The target was ribosomal silencing factor RsfS from Erysipelotrichaceae.

Target sequence: MNQTLETILKSIDKAKGYNTIVYDFNKFNPFIDYVVITTASNLRQVNALADYIREDLLKEQLPLKHIEGNKESKWVLVDADSVVVHIFEENERSVYALEKLYAGCDRVNF

Starting antibody Fv, numbered sequentially along each chain: VH: QVQLVQSGAEVKKPGASVKVSCKASGYTSILTIAHWVRQAPGQGLEWMGRIITFLGETKYAPRLQDRVTMTRDTSTSTVYMELSSLRSEDTAVYYCARHDLTVYAKFYWGQGTTVTVSS VL: DVVMTQSPLSLPVTLGQPASISCKSSQSLDDSFFGTRLNWFQQRPGQSPRRLIYEASNRDSGVPDRFSGSGSGTDFTLKISRVEAEDVGVYYCMQSVQDPYTFGQGTRLEIK

All structures and binding effects described here were predicted by computation, and none was measured.

## Round 1: H:Ile30 and L:Arg37

Pairing H:p.Ile30Gly in the heavy chain with L:p.Arg37Gln in the light chain left predicted affinity about the same. H:Ile30 had rested against target Leu101, and L:Arg37 had hydrogen-bonded to the backbone of target Ile67. Neither replacement kept a lasting contact, suggesting that these interactions contributed little. The starting design remained the running best.

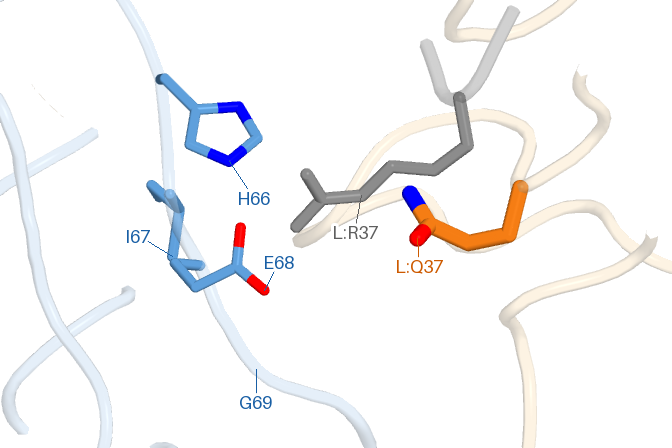
L:p.Arg37Gln is shown with the old side chain in gray, the new in orange, and target His66, Ile67, Glu68 and Gly69 in blue. Throughout, dashed lines are the polar contacts of just the one model drawn; the text goes by what most predictions agree on, which may be fewer bonds.

## Round 2: H:Leu101

With H:p.Leu101Met, predicted affinity was lower, and the mutation was dropped. This CDR-H3 leucine had packed against target Glu68 and Trp75. Methionine is also hydrophobic, but longer and more flexible, so it may have fitted less snugly. The variant could not be placed reliably, leaving its contacts unknown.

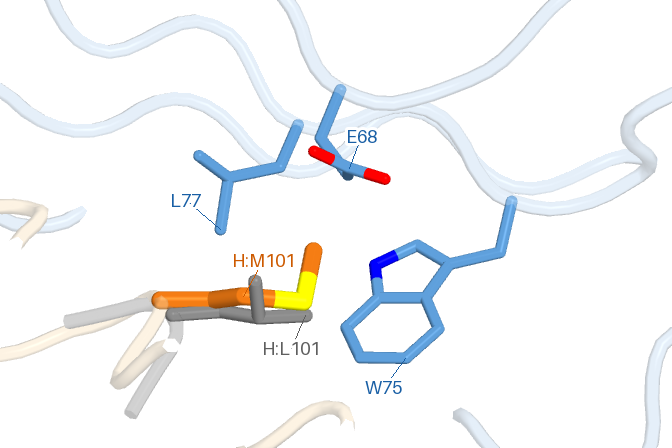
H:p.Leu101Met is shown beside target Glu68, Trp75 and Leu77.

## Round 3: H:Ile30

H:p.Ile30Phe made no clear difference to predicted affinity and was not kept. The larger CDR-H1 side chain still touched target Leu101 and also reached target Phe25 and Tyr102. Since glycine had been tolerated too, this position seemed to have little influence, however much surface it covered.

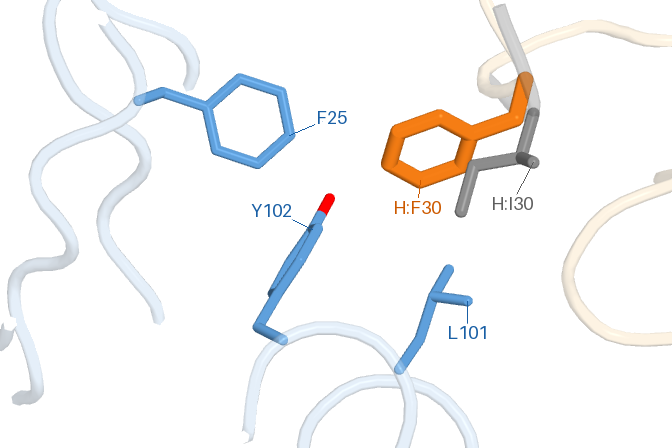
H:p.Ile30Phe appears with target Phe25, Leu101 and Tyr102, with the old binder overlaid on the new pose.

## Round 4: H:Leu55 and H:Tyr104

The combination of H:p.Leu55Val and H:p.Tyr104Val gave lower predicted affinity and was set aside. H:Leu55 in CDR-H2 had contacted target Trp75, while H:Tyr104 in CDR-H3 had met target His66. The shorter valines may have fallen short of those rings, but no dependable pose emerged, and neither mutation could be blamed individually.

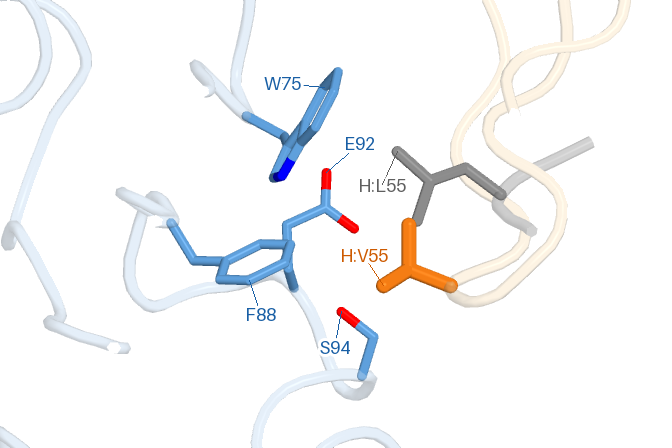
H:p.Leu55Val is drawn with target Trp75, Phe88, Glu92 and Ser94.

## Round 5: H:Ala105

After H:p.Ala105Tyr, predicted affinity was much higher, and the variant became the running best. The CDR-H3 alanine had made no stable contact, whereas tyrosine lay against target Lys65, His66 and Asp79 and hydrogen-bonded to that aspartate.

The pose also shifted: H:Val103 reached target Phe31, and L:Phe33 exchanged target Asn47 for Arg54 and Ile67. The gain could have come from tyrosine's broad ring and polar tip, from the repositioning, or from both.

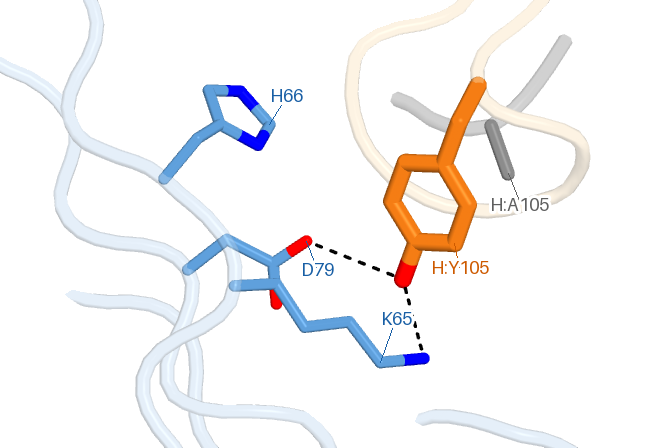
H:p.Ala105Tyr is shown with target Lys65, His66 and Asp79.

## Round 6: H:Leu55

H:p.Leu55Asn sent predicted affinity far lower, so leucine stayed. In the running best it had nestled against target Trp75, Phe88 and Ser94. Asparagine is similar in size, but its amide is costly to bury without hydrogen-bond partners and probably suited this largely aromatic patch poorly. The variant's pose was too uncertain to confirm that.

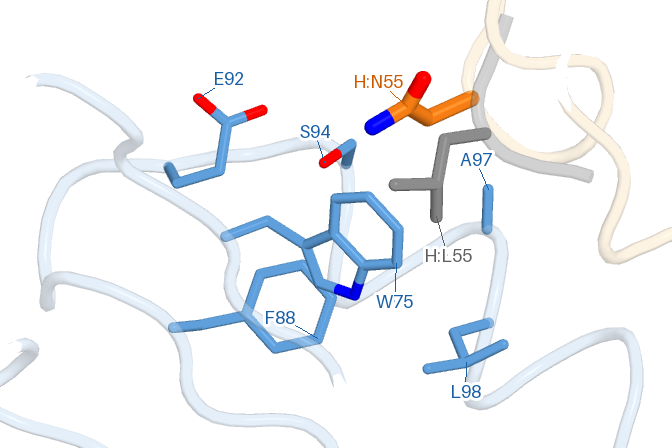
H:p.Leu55Asn is overlaid on the earlier pose, among target Trp75, Phe88, Ser94 and Leu98.

## Round 7: H:Tyr105

H:p.Tyr105Leu resulted in lower predicted affinity, and tyrosine was retained. Leucine still touched target His66 but gave up target Lys65 and Asp79, including the hydrogen bond. A new contact between H:Leu101 and target Leu77 apparently did not make up the difference.

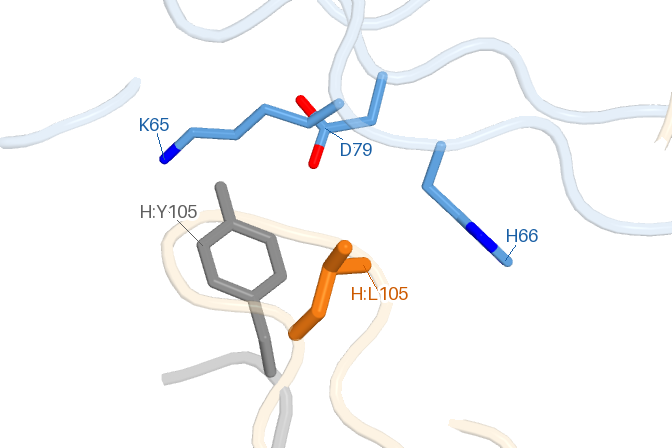
H:p.Tyr105Leu appears beside target Lys65, His66 and Asp79.

## Round 8: L:Phe33

With L:p.Phe33Val, predicted affinity was higher, and the mutation joined H:p.Ala105Tyr in the running best. The CDR-L1 phenylalanine had touched target Ala50, Asp51, Arg54 and Ile67, of which valine kept only Ala50 and Asp51.

However, the backbone of L:Ser32 now hydrogen-bonded to target Arg54, L:Phe34 reached target Val76, and H:Leu101 met target Leu77. Removing bulk beside the target's helix may have let the surrounding residues settle closer.

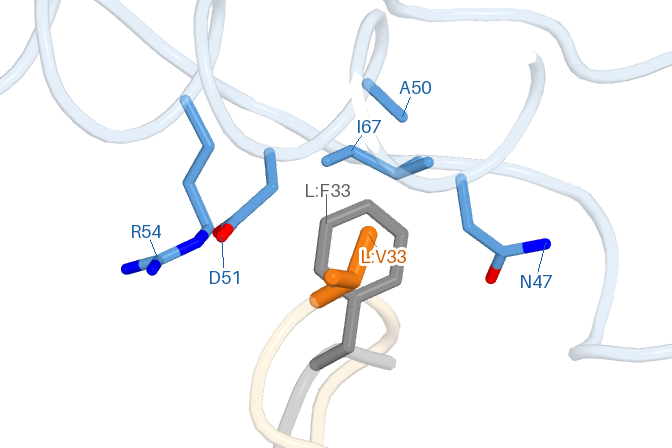
L:p.Phe33Val is drawn with target Asn47, Ala50, Asp51, Arg54 and Ile67.

## Round 9: H:Leu101

Tried on the updated running best, H:p.Leu101Met gave much lower predicted affinity and was again discarded. Methionine kept target Glu68 and Trp75 but lost Leu77. In CDR-H2, H:Phe54 parted from target His86, and H:Leu55 from target Phe88 and Leu98. Leucine's branched shape seemed to support packing beyond its own contacts.

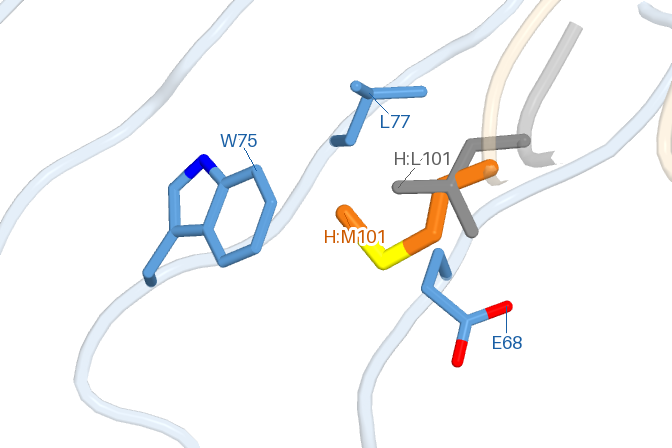
H:p.Leu101Met appears with target Glu68, Trp75 and Leu77.

## Round 10: H:Ile52

H:p.Ile52Leu left predicted affinity far lower and was rejected. Both isomers touched target Trp75, but with leucine, neighbors H:Phe54 and H:Leu55 lost that ring, and H:Phe54 also lost target His86. H:Tyr104 picked up target Phe31. Moving a branch point by one carbon was apparently enough to disturb how CDR-H2 fitted around the tryptophan.

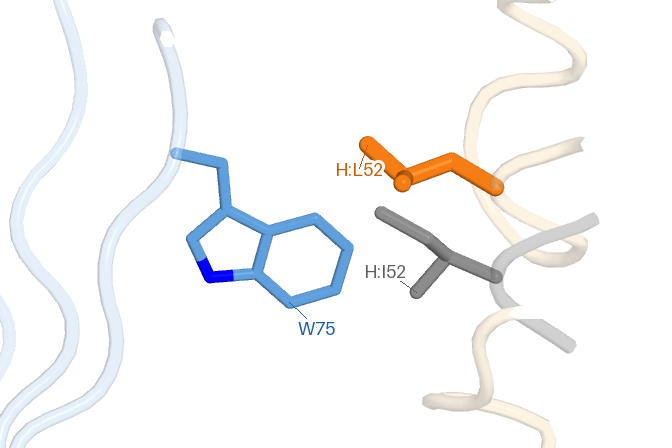
H:p.Ile52Leu is shown next to target Trp75.

## Round 11: H:Leu55 and H:Val103

When H:p.Leu55Thr was combined with H:p.Val103Asp, predicted affinity was much lower, and neither was kept. Threonine held target Ser94 but lost Trp75, Phe88 and Leu98. Aspartate lost valine's packing against target Phe31 and its backbone hydrogen bond to target Lys65. Elsewhere, H:Phe54 left target His86 and H:Thr102 left target Asp79. Both mutations put polar groups where hydrophobic packing had been, so either could have contributed.

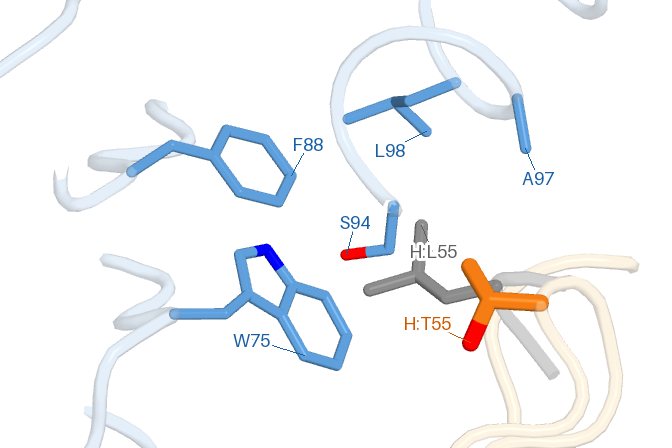
H:p.Leu55Thr is drawn among target Trp75, Phe88, Ser94, Ala97 and Leu98.

## Round 12: H:Thr102

H:p.Thr102Lys left predicted affinity essentially unchanged, and the running best stood. Lysine preserved this CDR-H3 position's contacts with target Asp79 and Val84, adding a salt bridge to Asp79, packing against target Ile32 and a hydrogen bond to the backbone of target Asp81. Yet it sat near the positive charge of target Lys65, and H:Val103 lost its hold on target Phe31 and Lys65. Gains and costs may have canceled.

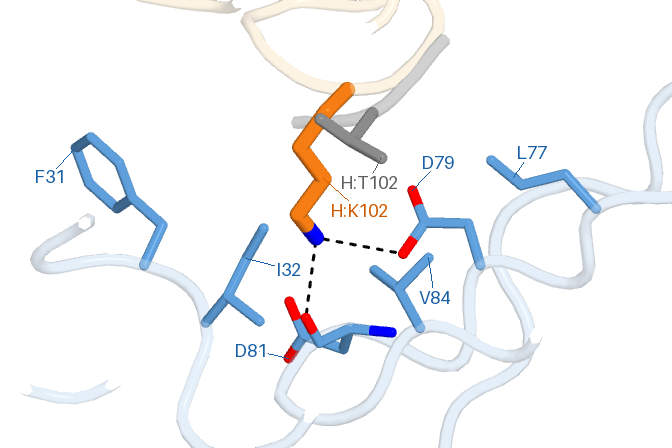
H:p.Thr102Lys appears with target Phe31, Ile32, Asp79, Asp81 and Val84.

## Round 13: H:Ile33

For H:p.Ile33Tyr, predicted affinity was lower, so isoleucine remained. Both residues contacted target Glu68 and Trp75 from CDR-H1. With tyrosine, H:Phe54 gained target Phe88 and H:His99 hydrogen-bonded to target Glu68, but H:Leu55 lost target Ser94 and Leu98, and H:Thr102 lost target Asp79. The bulky ring probably rearranged nearby packing at a net cost.

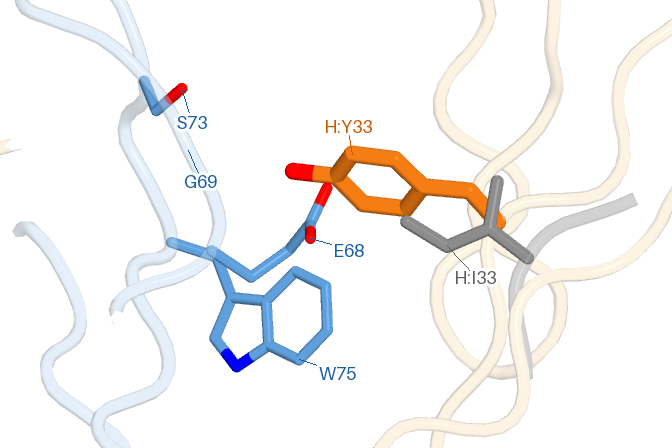
H:p.Ile33Tyr is shown with target Glu68, Gly69, Ser73 and Trp75.

## Round 14: H:Tyr105

After H:p.Tyr105Asp, predicted affinity was about the same, and the running best kept tyrosine. Aspartate gave up the packing against target Lys65 and His66 and the hydrogen bond to target Asp79. H:Thr102 and H:Val103 also lost contacts, although H:Tyr104 gained target His66. The contacts did not explain why aspartate was tolerated when leucine, in an earlier background, had not been.

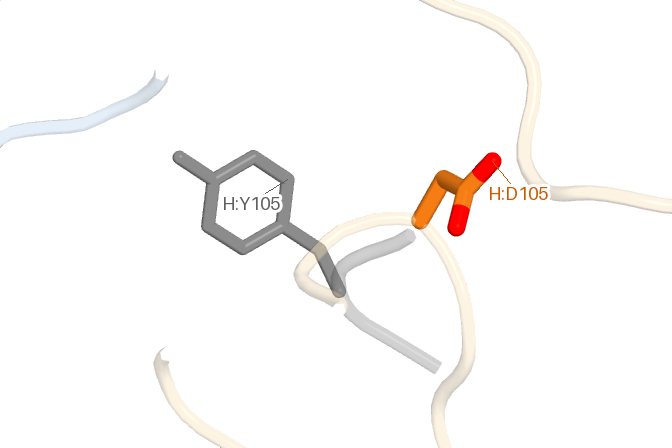
H:p.Tyr105Asp is shown with the old binder overlaid on the new pose and no target residue near enough to draw.

## Round 15: H:Ile33 and L:Phe34

Together, H:p.Ile33Leu and L:p.Phe34Ile produced lower predicted affinity and were not carried forward. H:Leu33 kept target Glu68 but lost Trp75. L:Ile34 kept target Ile67, Gly69 and Asn70 but lacked the ring's reach to Asn47 and Val76. Either loss could have mattered, despite a new hydrogen bond between L:Asp99 and target Asn70.

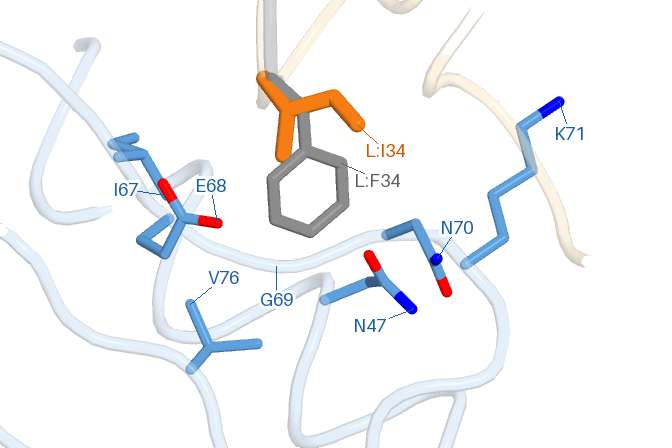
L:p.Phe34Ile is drawn with target Asn47, Ile67, Gly69, Asn70 and Val76.

## Round 16: L:Val33

L:p.Val33Tyr drove predicted affinity far lower, so valine stayed. Tyrosine kept target Asp51 and traded Ala50 for Asn47. Across the interface, H:Leu55 lost target Phe88 and Leu98, and H:Thr102 lost target Asp79. Both aromatic residues tried here had now ranked below valine, suggesting that a large ring interfered with how the antibody sat.

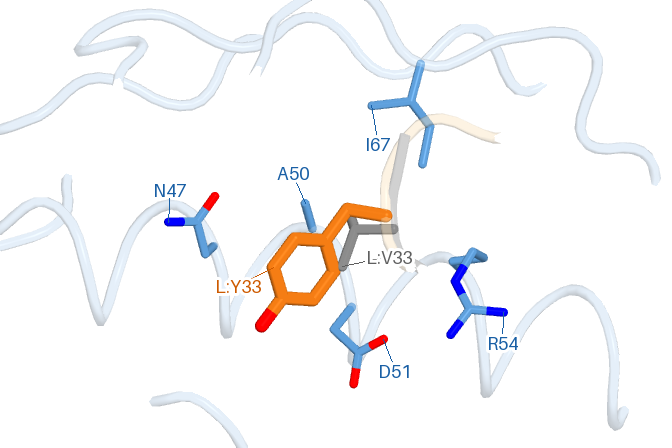
L:p.Val33Tyr appears beside target Asn47, Ala50, Asp51, Arg54 and Ile67.

## Round 17: H:His99 and H:Thr102

With H:p.His99Leu and H:p.Thr102Lys together, predicted affinity was higher, and both entered the running best. Lysine made the same contacts as in round 12, including the salt bridge to target Asp79. H:Leu99, like the histidine before it, only grazed target Glu68. H:Leu101 gained a backbone hydrogen bond to target His66 but lost target Leu77, and H:Val103 lost its bond to target Lys65.

Lysine alone had made no clear difference, so H:Leu99 seemed to matter, either by itself or in partnership with it, perhaps by reshaping CDR-H3.

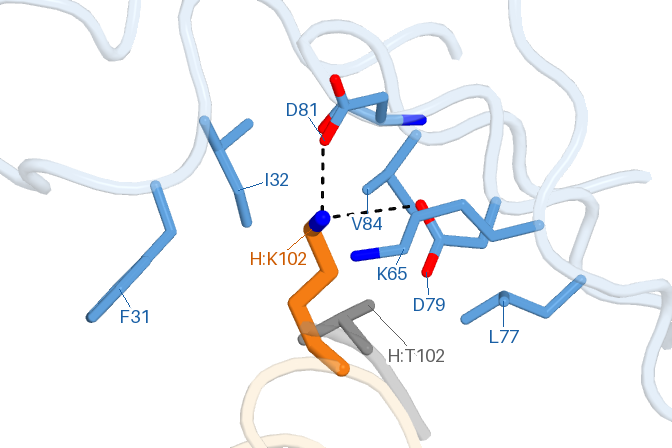
H:p.Thr102Lys is shown with target Ile32, Lys65, Asp79, Asp81 and Val84.

## The overall best design

The top-ranked variant carried H:p.His99Leu, H:p.Thr102Lys, H:p.Ala105Tyr and L:p.Phe33Val. Its predicted affinity was much higher than the starting design's, and its interface was modeled with confidence.

Final sequence: VH: QVQLVQSGAEVKKPGASVKVSCKASGYTSILTIAHWVRQAPGQGLEWMGRIITFLGETKYAPRLQDRVTMTRDTSTSTVYMELSSLRSEDTAVYYCARLDLKVYYKFYWGQGTTVTVSS VL: DVVMTQSPLSLPVTLGQPASISCKSSQSLDDSVFGTRLNWFQQRPGQSPRRLIYEASNRDSGVPDRFSGSGSGTDFTLKISRVEAEDVGVYYCMQSVQDPYTFGQGTRLEIK

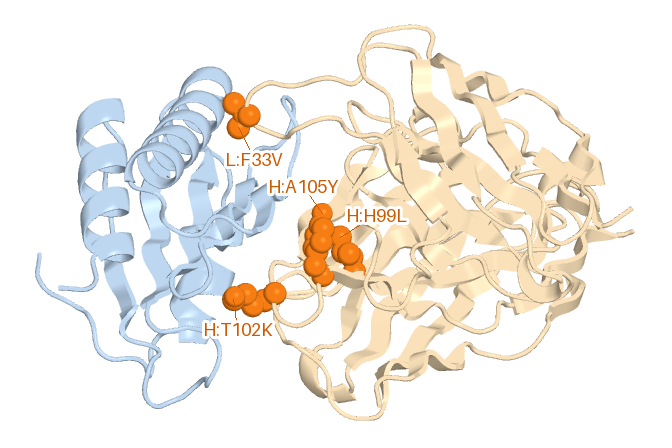
The final complex is shown with the target in pale blue, the binder in pale orange and the side chains that differ from the start as orange spheres.

## What RsfS wanted from a binder

The predictions favored a closely fitted hydrophobic cluster around target Trp75, formed by H:Ile33, H:Ile52, H:Phe54, H:Leu55 and H:Leu101. In CDR-L1, they favored a small valine at L:33 against target Ala50 and Asp51. Beside it, L:Phe34 made broad contacts, though its contribution was never isolated.

In CDR-H3, lysine at H:102 reached target Asp79 but came out ahead only alongside leucine at H:99. Tyrosine at H:105 outranked alanine and leucine, although aspartate roughly matched it, so a ring did not appear essential. H:30 tolerated very different side chains.

The changes to avoid, by these predictions, were polar residues at H:55, aromatic rings at L:33, tyrosine at H:33, and even the conservative swaps to leucine at H:52 and methionine at H:101. Preserving the fit of neighboring residues generally seemed to matter more than adding contacts at any one position.